Design review of an antibody Fv against a DUF3601 domain-containing protein

The starting design is an antibody Fv modelled against a DUF3601 domain-containing protein from Bacteroidota, where it sits across a patch of strands and acidic loops.

Target sequence: MVSVETCNGHLSDLRQGDRIKVIRGFKDFDGDEIKPDTVWTFVSYNYFPYDDGYTFTFDEGVIRLAGIDERNVLVLENAPQYFDLLT

Starting design: VH: EVQLQQSGAELVRAGSSVKMSCKASGYTFKNHDINWVKQRPGQGLEWIGYIKPNRGFTKYNEKFKGKTTLTVDKSSSTAYMQLRSLTSEDSAVYFCARLQRKGNALFFDYWGQGTTLTVSS VL: DISMTQGTSSLSARLGDRVTISCRASQDINGWLNWYQQKPDGTVSLLIYYASNLHSGVPSRFSGSGSGTDYSLTISTLEQEDIATYFCQQMGSTTITFGGGTKLEIK

In silico complex, binder last:
């Protein structure tokens, strides 16, 4: 998760208005490139059993990460390696 | 104006393979999963699986693994389903359907007209 | 897999009747339940999504309700064009399943 320790180190722990910085790039479940140095403002998330997946909504866009996709699981379970929480 | 136009009826011999198509129009093809559904005569609906067009990622109902291959051609906005080693059990109408997300909801908002497959011995 | 059971496979009613079609899931699906209509010509269309939301263009005589494992589709005043088979669908797991269908006929 973010550089600030949270209970689970997971993006679902973010609160509306939290700002994150992407520190390691990846492709999300829909194939969209999430580039390093991207700074986005968190709005909300939705969970979908269909793909065991999350839609993380930011003011700037969305990131889809699904539990049925091994590469997305790496991001979800290792969020501090991909994101910093900015204060 | 969203449309899913499926290929025409097929009559094929047992043991062969068939590939049917689902051409999408009226929306950005890569943004929506295409799900496939089987309906045997007088029977209910059975989910086969889906493909995410942008990635080619597939998810199959376990019952259809080994029987079915889902592919897409993004340049023509067309999804394909191939069925192999056909038997009479495969005789059915096959639908494609577009997945839509709205808030917390997921649903199939547009369906193709169906492709009838008849497998003869 | 989550199995979906519709209370009856066929139902006869008169024009103008209030009709209710039931659907039960083998486990809690948290409202991830949709209803589809299949006309006699085979055409399938969405009626209700996420248990109770009316899809655009669907007549207001259709409504959905329920939660947990028990869901219903209601037609407040049955019309001739409502002759169809109705299917519930769960989206509460990674394996999608449908109910067996309820064929609605007018007597």
């Amino acid at each position: 998760m973010v550089s600030v320790e949270t209970c689970n180190g997971h993006l679902s722990d973010l609160r509306q208005g939290d700002r994150i910085k992407v520190i390691r790039g990846f492709k999300d479940f829909d194939g969209d490139e999430i580039k390093p140095d991207t700074v986005w403002t968190f709005v909300s998330y939705n969970y979908f059993p269909y793909d065991d997946g999350y839609t993380f909504t930011f003011d700037e866009g969305v990131i889809r990460l699904a539990g049925i996709d091994e590469r997305n699981v790496l991001v979800l379970e290792n969020a501090p390696q991909y994101f910093d929480l900015l204060t | 104006e969203v449309q899913l136009q499926q290929s025409g009826a097929e009559l094929v011999r047992a043991g062969s393979s068939v590939k049917m198509s689902c051409k999408a129009s009226g929306y950005t093809f890569k943004n929506h999963d295409i799900n496939w559904v089987k309906q045997r005569p007088g029977q209910g609906l059975e989910w086969i699986g889906y493909i995410k067009p942008n990635r080619g990622f597939t998810k199959y109902n376990e019952k259809f693994k080994g029987k079915t291959t889902l592919t897409v051609d993004k340049s023509s906005s067309t999804a394909y389903m191939q069925l192999r080693s056909l038997t009479s059990e495969d005789s059915a109408v096959y639908f494609c359907a577009r997945l839509q997300r709205k808030g917390n909801a997921l649903f199939f908002d547009y369906w193709g007209q169906g492709t009838t497959l008849t497998v003869s011995s | 897999d989550i199995s979906m059971t519709q209370g009856t496979s066929s139902l006869s009613a008169r024009l103008g009747d209030r009709v209710t079609i039931s659907c039960r899931a083998s486990q809690d699906i948290n409202g991830w339940l949709n209803w589809y209509q299949q006309k006699p010509d085979g055409t399938v269309s969405l009626l209700i999504y996420y248990a109770s939301n009316l899809h655009s263009g669907v007549p207001s005589r259709f409504s959905g309700s329920g939660s947990g494992t028990d869901y219903s589709l209601t037609i407040s005043t049955l019309e001739q064009e409502d002759i169809a088979t109705y299917f519930c669908q769960q989206m509460g797991s990674t394996t999608i399943t449908f109910g067996g269908g309820t064929k609605l006929e007018i007597k």

Every structure and binding effect described here is computed, and none is measured. Residues are numbered sequentially along each chain, not by an antibody convention.

Target Y50 lies at the centre of the site. It hydrogen bonds with heavy-chain D33 and N35 and is surrounded by heavy-chain Y50, L99 and L106 and light-chain M91 and I96. To one side, CDR-H2 covers target F29, D30 and I68. Elsewhere, CDR-H3 reaches target N46, F48 and D51, and light-chain W32 rests on target P49.

Variant 1. Heavy-chain N35->I / light-chain W32->Y replaces a hydrogen-bond partner of target Y50 and the ring lying on target P49. The model says the pair weakens the interface, so the starting design remains the running best. The new tyrosine still meets target P49, but the isoleucine only grazes target Y50, and light-chain T94 leaves target D51. Either the lost polar contact or the smaller ring could be responsible.

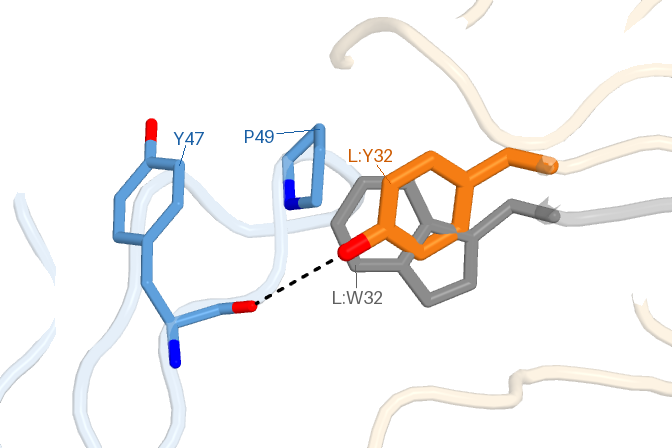
Light-chain W32->Y beside target Y47 and P49, with the old side chain gray, the new one orange and target residues blue. The close-ups each come from a single predicted structure, whose polar contacts are dashed; the discussion ignores those that don't recur across predictions.

Variant 2. Light-chain S93->W puts a large ring in place of a CDR-L3 serine that brushes target P49 and Y50. It leaves the predicted hold on the target looser than that of the running best, and is dropped. The tryptophan hardly reaches target P49, while heavy-chain K52 switches its salt bridge from target D30 to D51 and heavy-chain N54 loses its hydrogen bond. The bulk seems to shift the pose without adding useful packing.

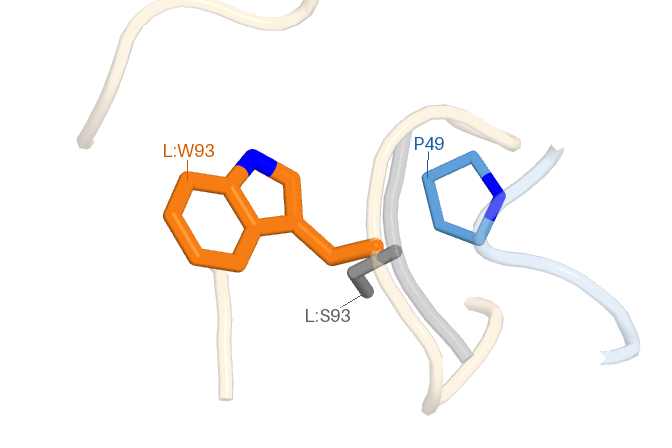
Light-chain S93->W near target P49, with the old binder laid onto the new pose.

Variant 3. Light-chain M91->I exchanges a flexible side chain against target Y50 for a branched one. The complex is predicted to be about as tight as the running best, and methionine stays. Isoleucine makes the same contact, which suggests that either hydrophobic shape can line this side of the ring.

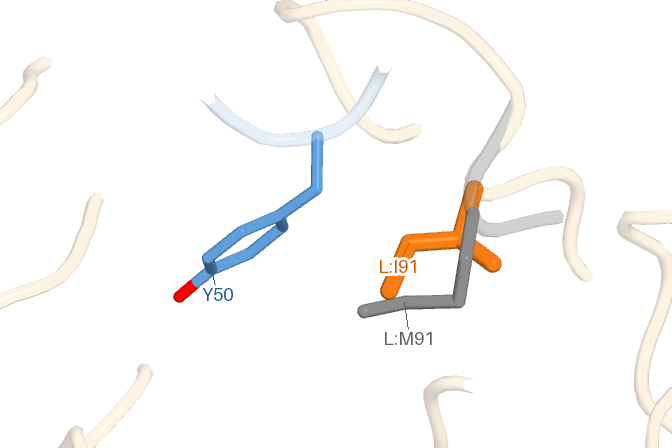
Light-chain M91->I beside target Y50.

Variant 4. Heavy-chain D33->F / light-chain G92->F replaces an aspartate that touches and hydrogen bonds with target Y50, and a glycine at the edge of target P49. The computed outcome is a large loss of binding, and neither substitution is kept. The model cannot place this variant reliably, so its contacts are unknown. Crowding by the added rings is a plausible cause.

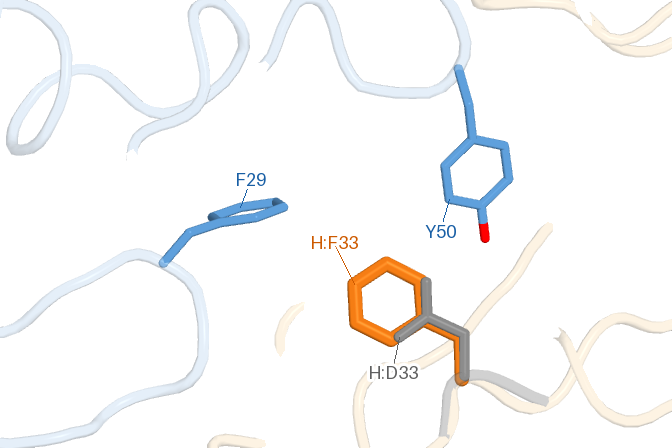
Heavy-chain D33->F near target F29 and Y50, with the variant laid onto the earlier design's pose.

Variant 5. Heavy-chain N104->D gives a negative charge to the CDR-H3 residue that hydrogen bonds with target N46. The variant is expected to bind about as strongly, and the running best is unchanged. Aspartate keeps the bond, probably because it matches asparagine in size and can also accept a hydrogen bond.

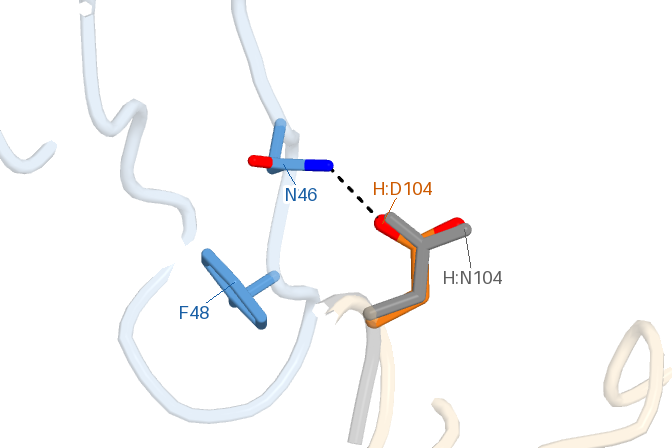
Heavy-chain N104->D beside target N46 and F48.

Variant 6. Light-chain I96->F enlarges a CDR-L3 side chain lying against target Y50. The model says this greatly weakens the interface, so isoleucine stays. Phenylalanine still touches target Y50, but that residue loses its hydrogen bond with heavy-chain N35, and heavy-chain R55 comes off target D30. The larger ring probably disturbs how the target tyrosine sits between the chains.

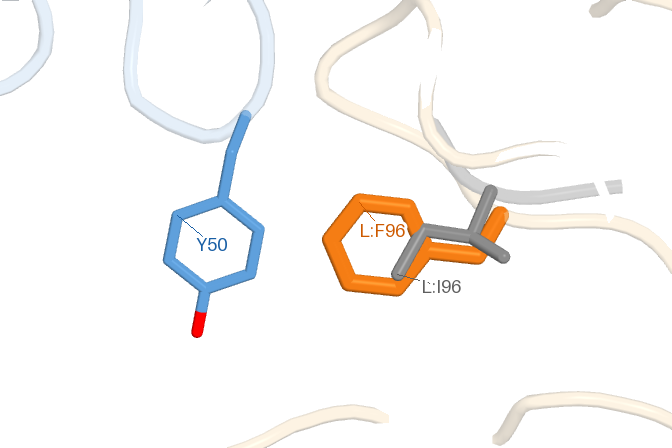
Light-chain I96->F beside target Y50.

Variant 7. Heavy-chain Y50->Q replaces the CDR-H2 ring that leans on the target's own Y50. It leaves the modelled hold looser than that of the running best, and is not carried forward. Glutamine stays in contact with target Y50 and even adds a hydrogen bond to it. A flexible polar side chain apparently cannot make up for a broad aromatic surface here.

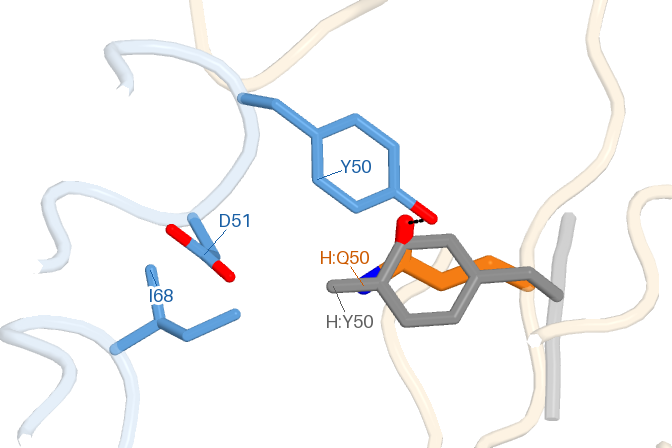
Heavy-chain Y50->Q among target Y50, D51 and I68.

Variant 8. Heavy-chain D33->S shortens the aspartate that contacts and hydrogen bonds with target Y50, this time with no accompanying change. The complex is predicted to be far less tight than the running best, and aspartate stays. No dependable pose emerges to explain the loss. With both serine and the earlier phenylalanine pair faring badly, the position may need aspartate's shape or charge.

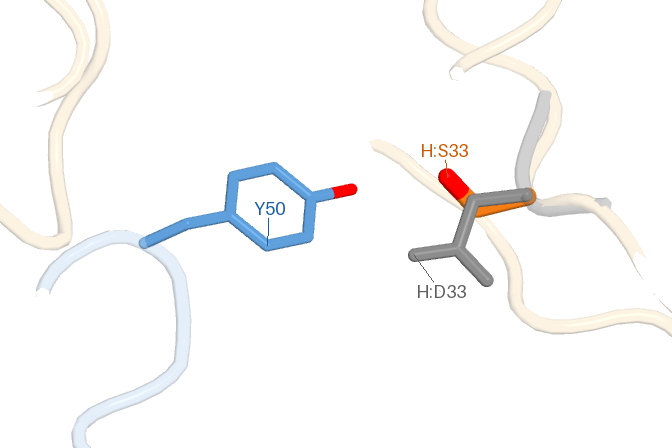
Heavy-chain D33->S near target Y50, with the variant laid onto the earlier design's pose.

Variant 9. Heavy-chain R55->A removes an arginine that lies along target F29, D30 and G31, hydrogen bonds with the target F29 backbone and pairs with target D69. The predicted outcome is a gain in binding, and this becomes the running best. Alanine touches only target D30, against which heavy-chain K52 now also packs. The lost contacts do not explain a gain, though a small residue may let CDR-H2 settle more comfortably.

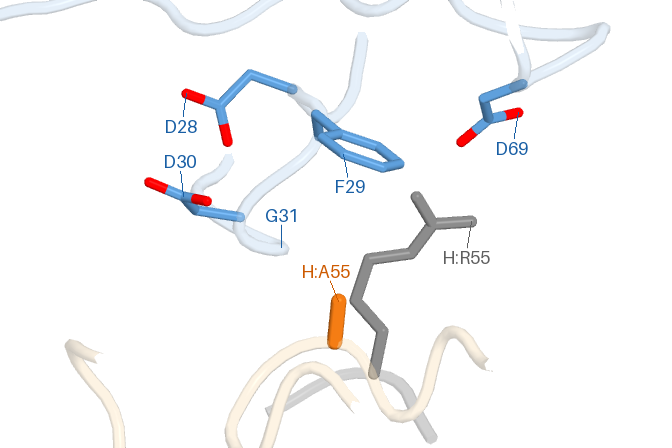
Heavy-chain R55->A beside target D28, F29, D30, G31 and D69.

Variant 10. Heavy-chain L106->V shortens a CDR-H3 side chain in contact with target F48 and Y50. The variant is expected to bind more strongly, and valine joins heavy-chain A55 in the running best. It touches the same target rings, so the contacts alone offer no explanation. A compact, less flexible side chain may fit against them with less strain.

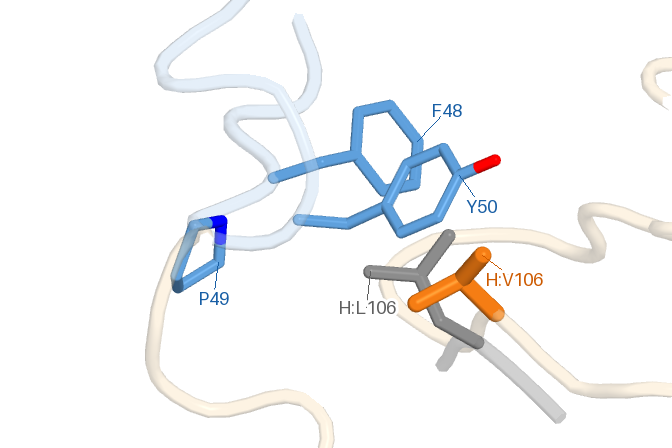
Heavy-chain L106->V beside target F48, P49 and Y50.

Variant 11. Light-chain I96->P replaces the isoleucine against target Y50 with a small cyclic residue. The model says the interface holds about as well as before, and isoleucine is retained. Proline preserves the contact. Taken with the phenylalanine result, this suggests room for a modest nonpolar side chain but not a bulky one.

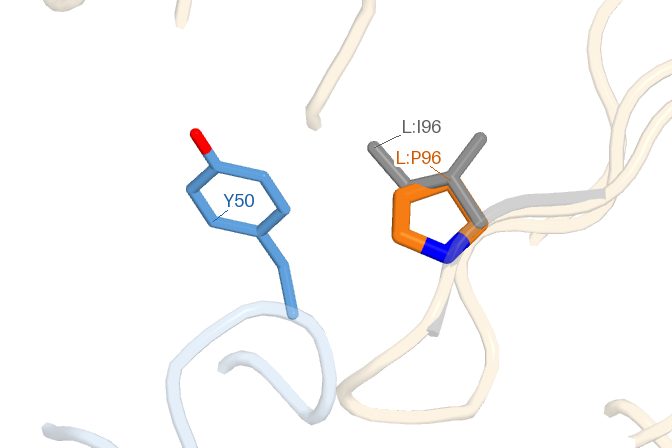
Light-chain I96->P beside target Y50.

Variant 12. Heavy-chain K52->V / heavy-chain F57->P alters CDR-H2, where the lysine touches target F29, pairs with target D30 and lies near the like charge of target R64, and the phenylalanine covers target F29, I68 and D69. The pair leaves the predicted hold about as it was, and is not adopted. Both new residues touch only target F29. Salt bridges appear between heavy-chain K30 and target D32 and between heavy-chain D33 and target R64, and may offset what is lost.

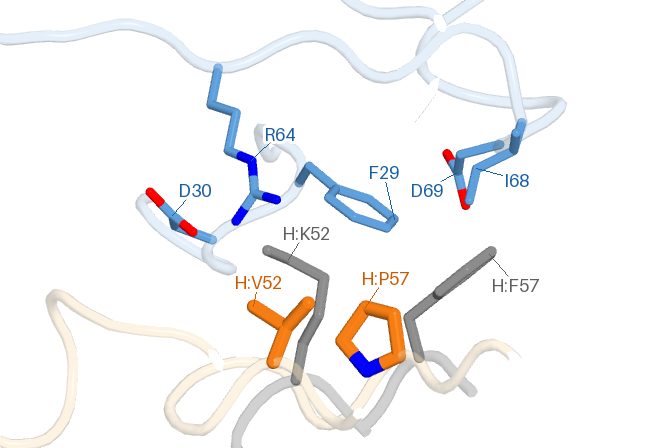
Heavy-chain K52->V / heavy-chain F57->P among target F29, D30, R64, I68 and D69.

Variant 13. Heavy-chain F57->L / heavy-chain G103->N changes the ring over target F29, I68 and D69 and a glycine that skims target N46 and F48. The modelled complex is much less tight than the running best, and both are discarded. Leucine loses target D69, while the asparagine's backbone hydrogen bonds with target N46. Heavy-chain K52 swaps target D30 for D51, which also comes near the like charge of heavy-chain D33. That rearrangement may be costly, but cannot be assigned to either substitution.

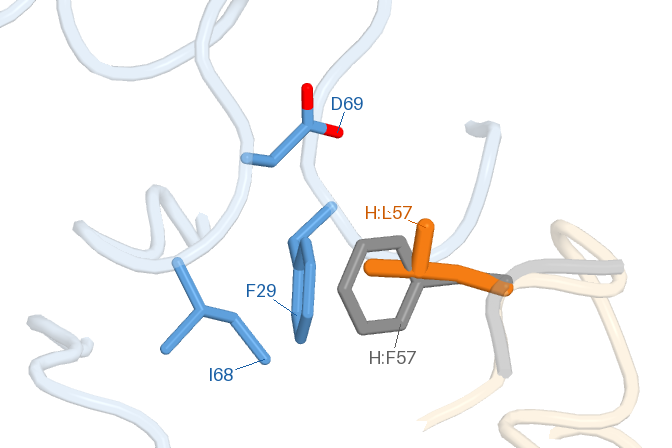
Heavy-chain F57->L beside target F29, I68 and D69.

Variant 14. Heavy-chain Y50->L / heavy-chain F57->I puts aliphatic side chains in place of the rings that meet target Y50 and target F29, I68 and D69, respectively. The computed outcome is a loss of binding, so the running best stands. Leucine still meets target Y50, but isoleucine keeps only target D69. Heavy-chain N35 loses its hydrogen bond, and heavy-chain K52 again moves from target D30 to D51. Reduced hydrophobic coverage and altered charge pairing may both contribute.

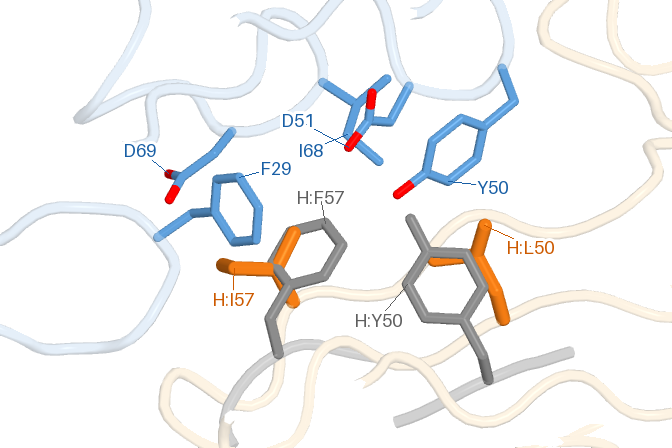
Heavy-chain Y50->L / heavy-chain F57->I among target F29, Y50, D51, I68 and D69.

Variant 15. Heavy-chain K30->R / heavy-chain Y50->F changes a lysine that scarcely reaches target D32 and removes the hydroxyl from the ring against target Y50. The variant is predicted to bind more strongly, and both substitutions enter the running best. Arginine forms a salt bridge with target D32, and phenylalanine keeps target Y50 while reaching target I68, as does heavy-chain K59. Target Y50 trades its hydrogen bonds with heavy-chain D33 and N35 for one with heavy-chain R101, which gives up its salt bridge to target D51. The gain could come from the new charge pair, the wider packing or both.

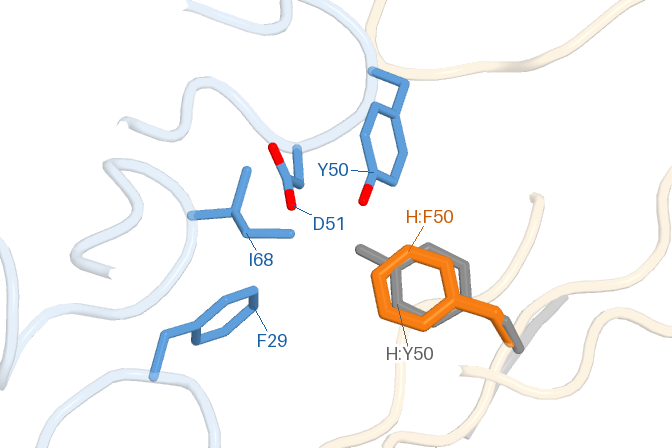
Heavy-chain Y50->F among target F29, Y50, D51 and I68.

Variant 16. Heavy-chain V106->W places a large ring where valine meets target F48 and Y50. The model says this sharply weakens the interface, and valine stays. Tryptophan keeps both contacts and adds target R64, and heavy-chain D33 and N35 regain their bonds to target Y50. However, heavy-chain R30 loses its salt bridge with target D32 and heavy-chain A55 leaves target D30. Bulk at the centre may lever the binder away from that acidic edge.

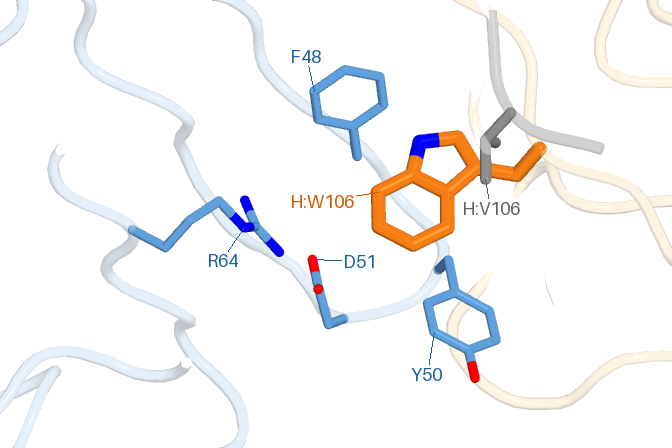
Heavy-chain V106->W among target F48, Y50, D51 and R64.

Variant 17. Heavy-chain G103->A adds a methyl group to the glycine bordering target N46 and F48. It leaves the computed hold essentially unchanged, and glycine is retained. Alanine only brushes target N46. Elsewhere, light-chain W32 gains target F48 and heavy-chain R101 packs against target Y50 as heavy-chain F50 loses it, shifts that may cancel out.

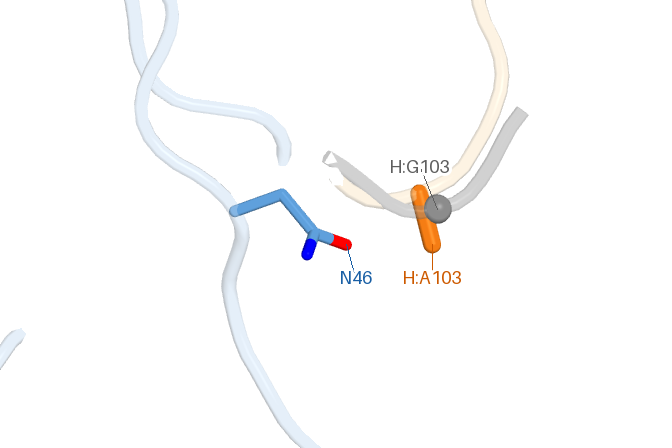
Heavy-chain G103->A near target N46.

Variant 18. Light-chain G92->S adds a small polar side chain where glycine lightly touches target P49. The complex is predicted to be about as tight as the running best, which stays as it is. Serine makes the same glancing contact, so it probably has little to add or disturb.

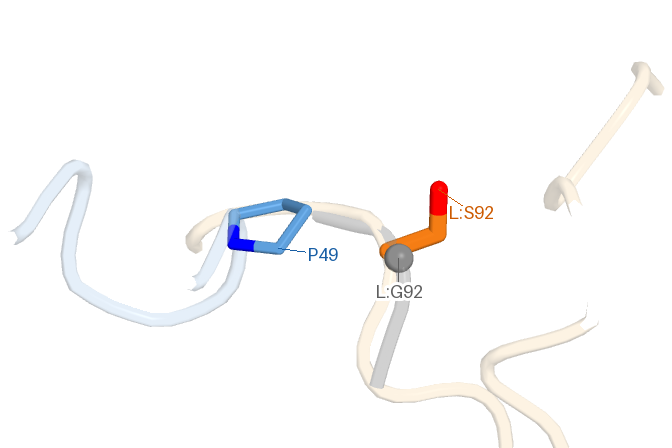
Light-chain G92->S near target P49.

The best design overall is variant 15, which carries heavy-chain K30->R / Y50->F / R55->A / L106->V with the original light chain. It is predicted to bind far better than the starting design, and its interface is modelled with confidence.

Final design: VH: EVQLQQSGAELVRAGSSVKMSCKASGYTFRNHDINWVKQRPGQGLEWIGFIKPNAGFTKYNEKFKGKTTLTVDKSSSTAYMQLRSLTSEDSAVYFCARLQRKGNAVFFDYWGQGTTLTVSS VL: DISMTQGTSSLSARLGDRVTISCRASQDINGWLNWYQQKPDGTVSLLIYYASNLHSGVPSRFSGSGSGTDYSLTISTLEQEDIATYFCQQMGSTTITFGGGTKLEIK

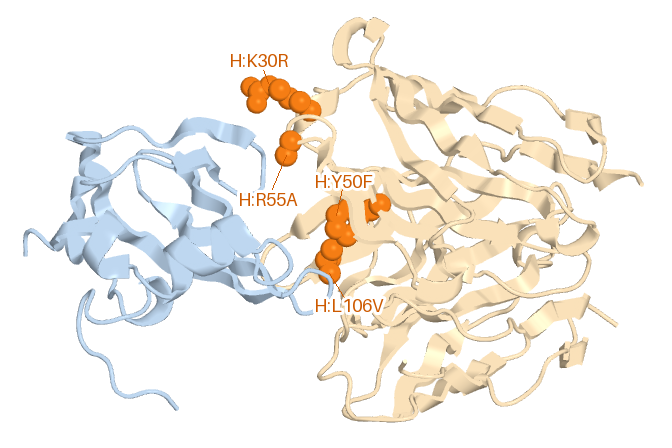
The whole final complex, with the target pale blue, the binder pale orange and the side chains that differ from the start as orange spheres.

The predictions favor a close but uncrowded nonpolar enclosure for target Y50, formed by heavy-chain F50, L99 and V106 with light-chain M91 and T94. They prefer an aromatic ring at heavy-chain 50 and compact hydrophobic residues at heavy-chain 106 and light-chain 96. They also favor keeping heavy-chain D33, even though its hydrogen bond to target Y50 is absent from the final model, where heavy-chain R101 supplies one.

Around that centre, the favored design pairs heavy-chain R30 and K52 with target D32 and D30, keeps heavy-chain 55 small, and covers target F29 and I68 with heavy-chain F57 and target P49 with light-chain W32. Of these, only the small residue at heavy-chain 55 is tested alone, and heavy-chain K52 and F57 can be replaced together at little predicted cost. At heavy-chain 104, either asparagine or aspartate serves as a hydrogen-bond partner for target N46.

The predictions disfavor large aromatics at heavy-chain 106 and light-chain 93 and 96, and changes that draw heavy-chain K52 from target D30 toward D51. Added contacts are no guarantee of a predicted gain here, and the models appear to prefer side chains that let the binder meet target Y50 and the acidic edge at target D30 and D32 together.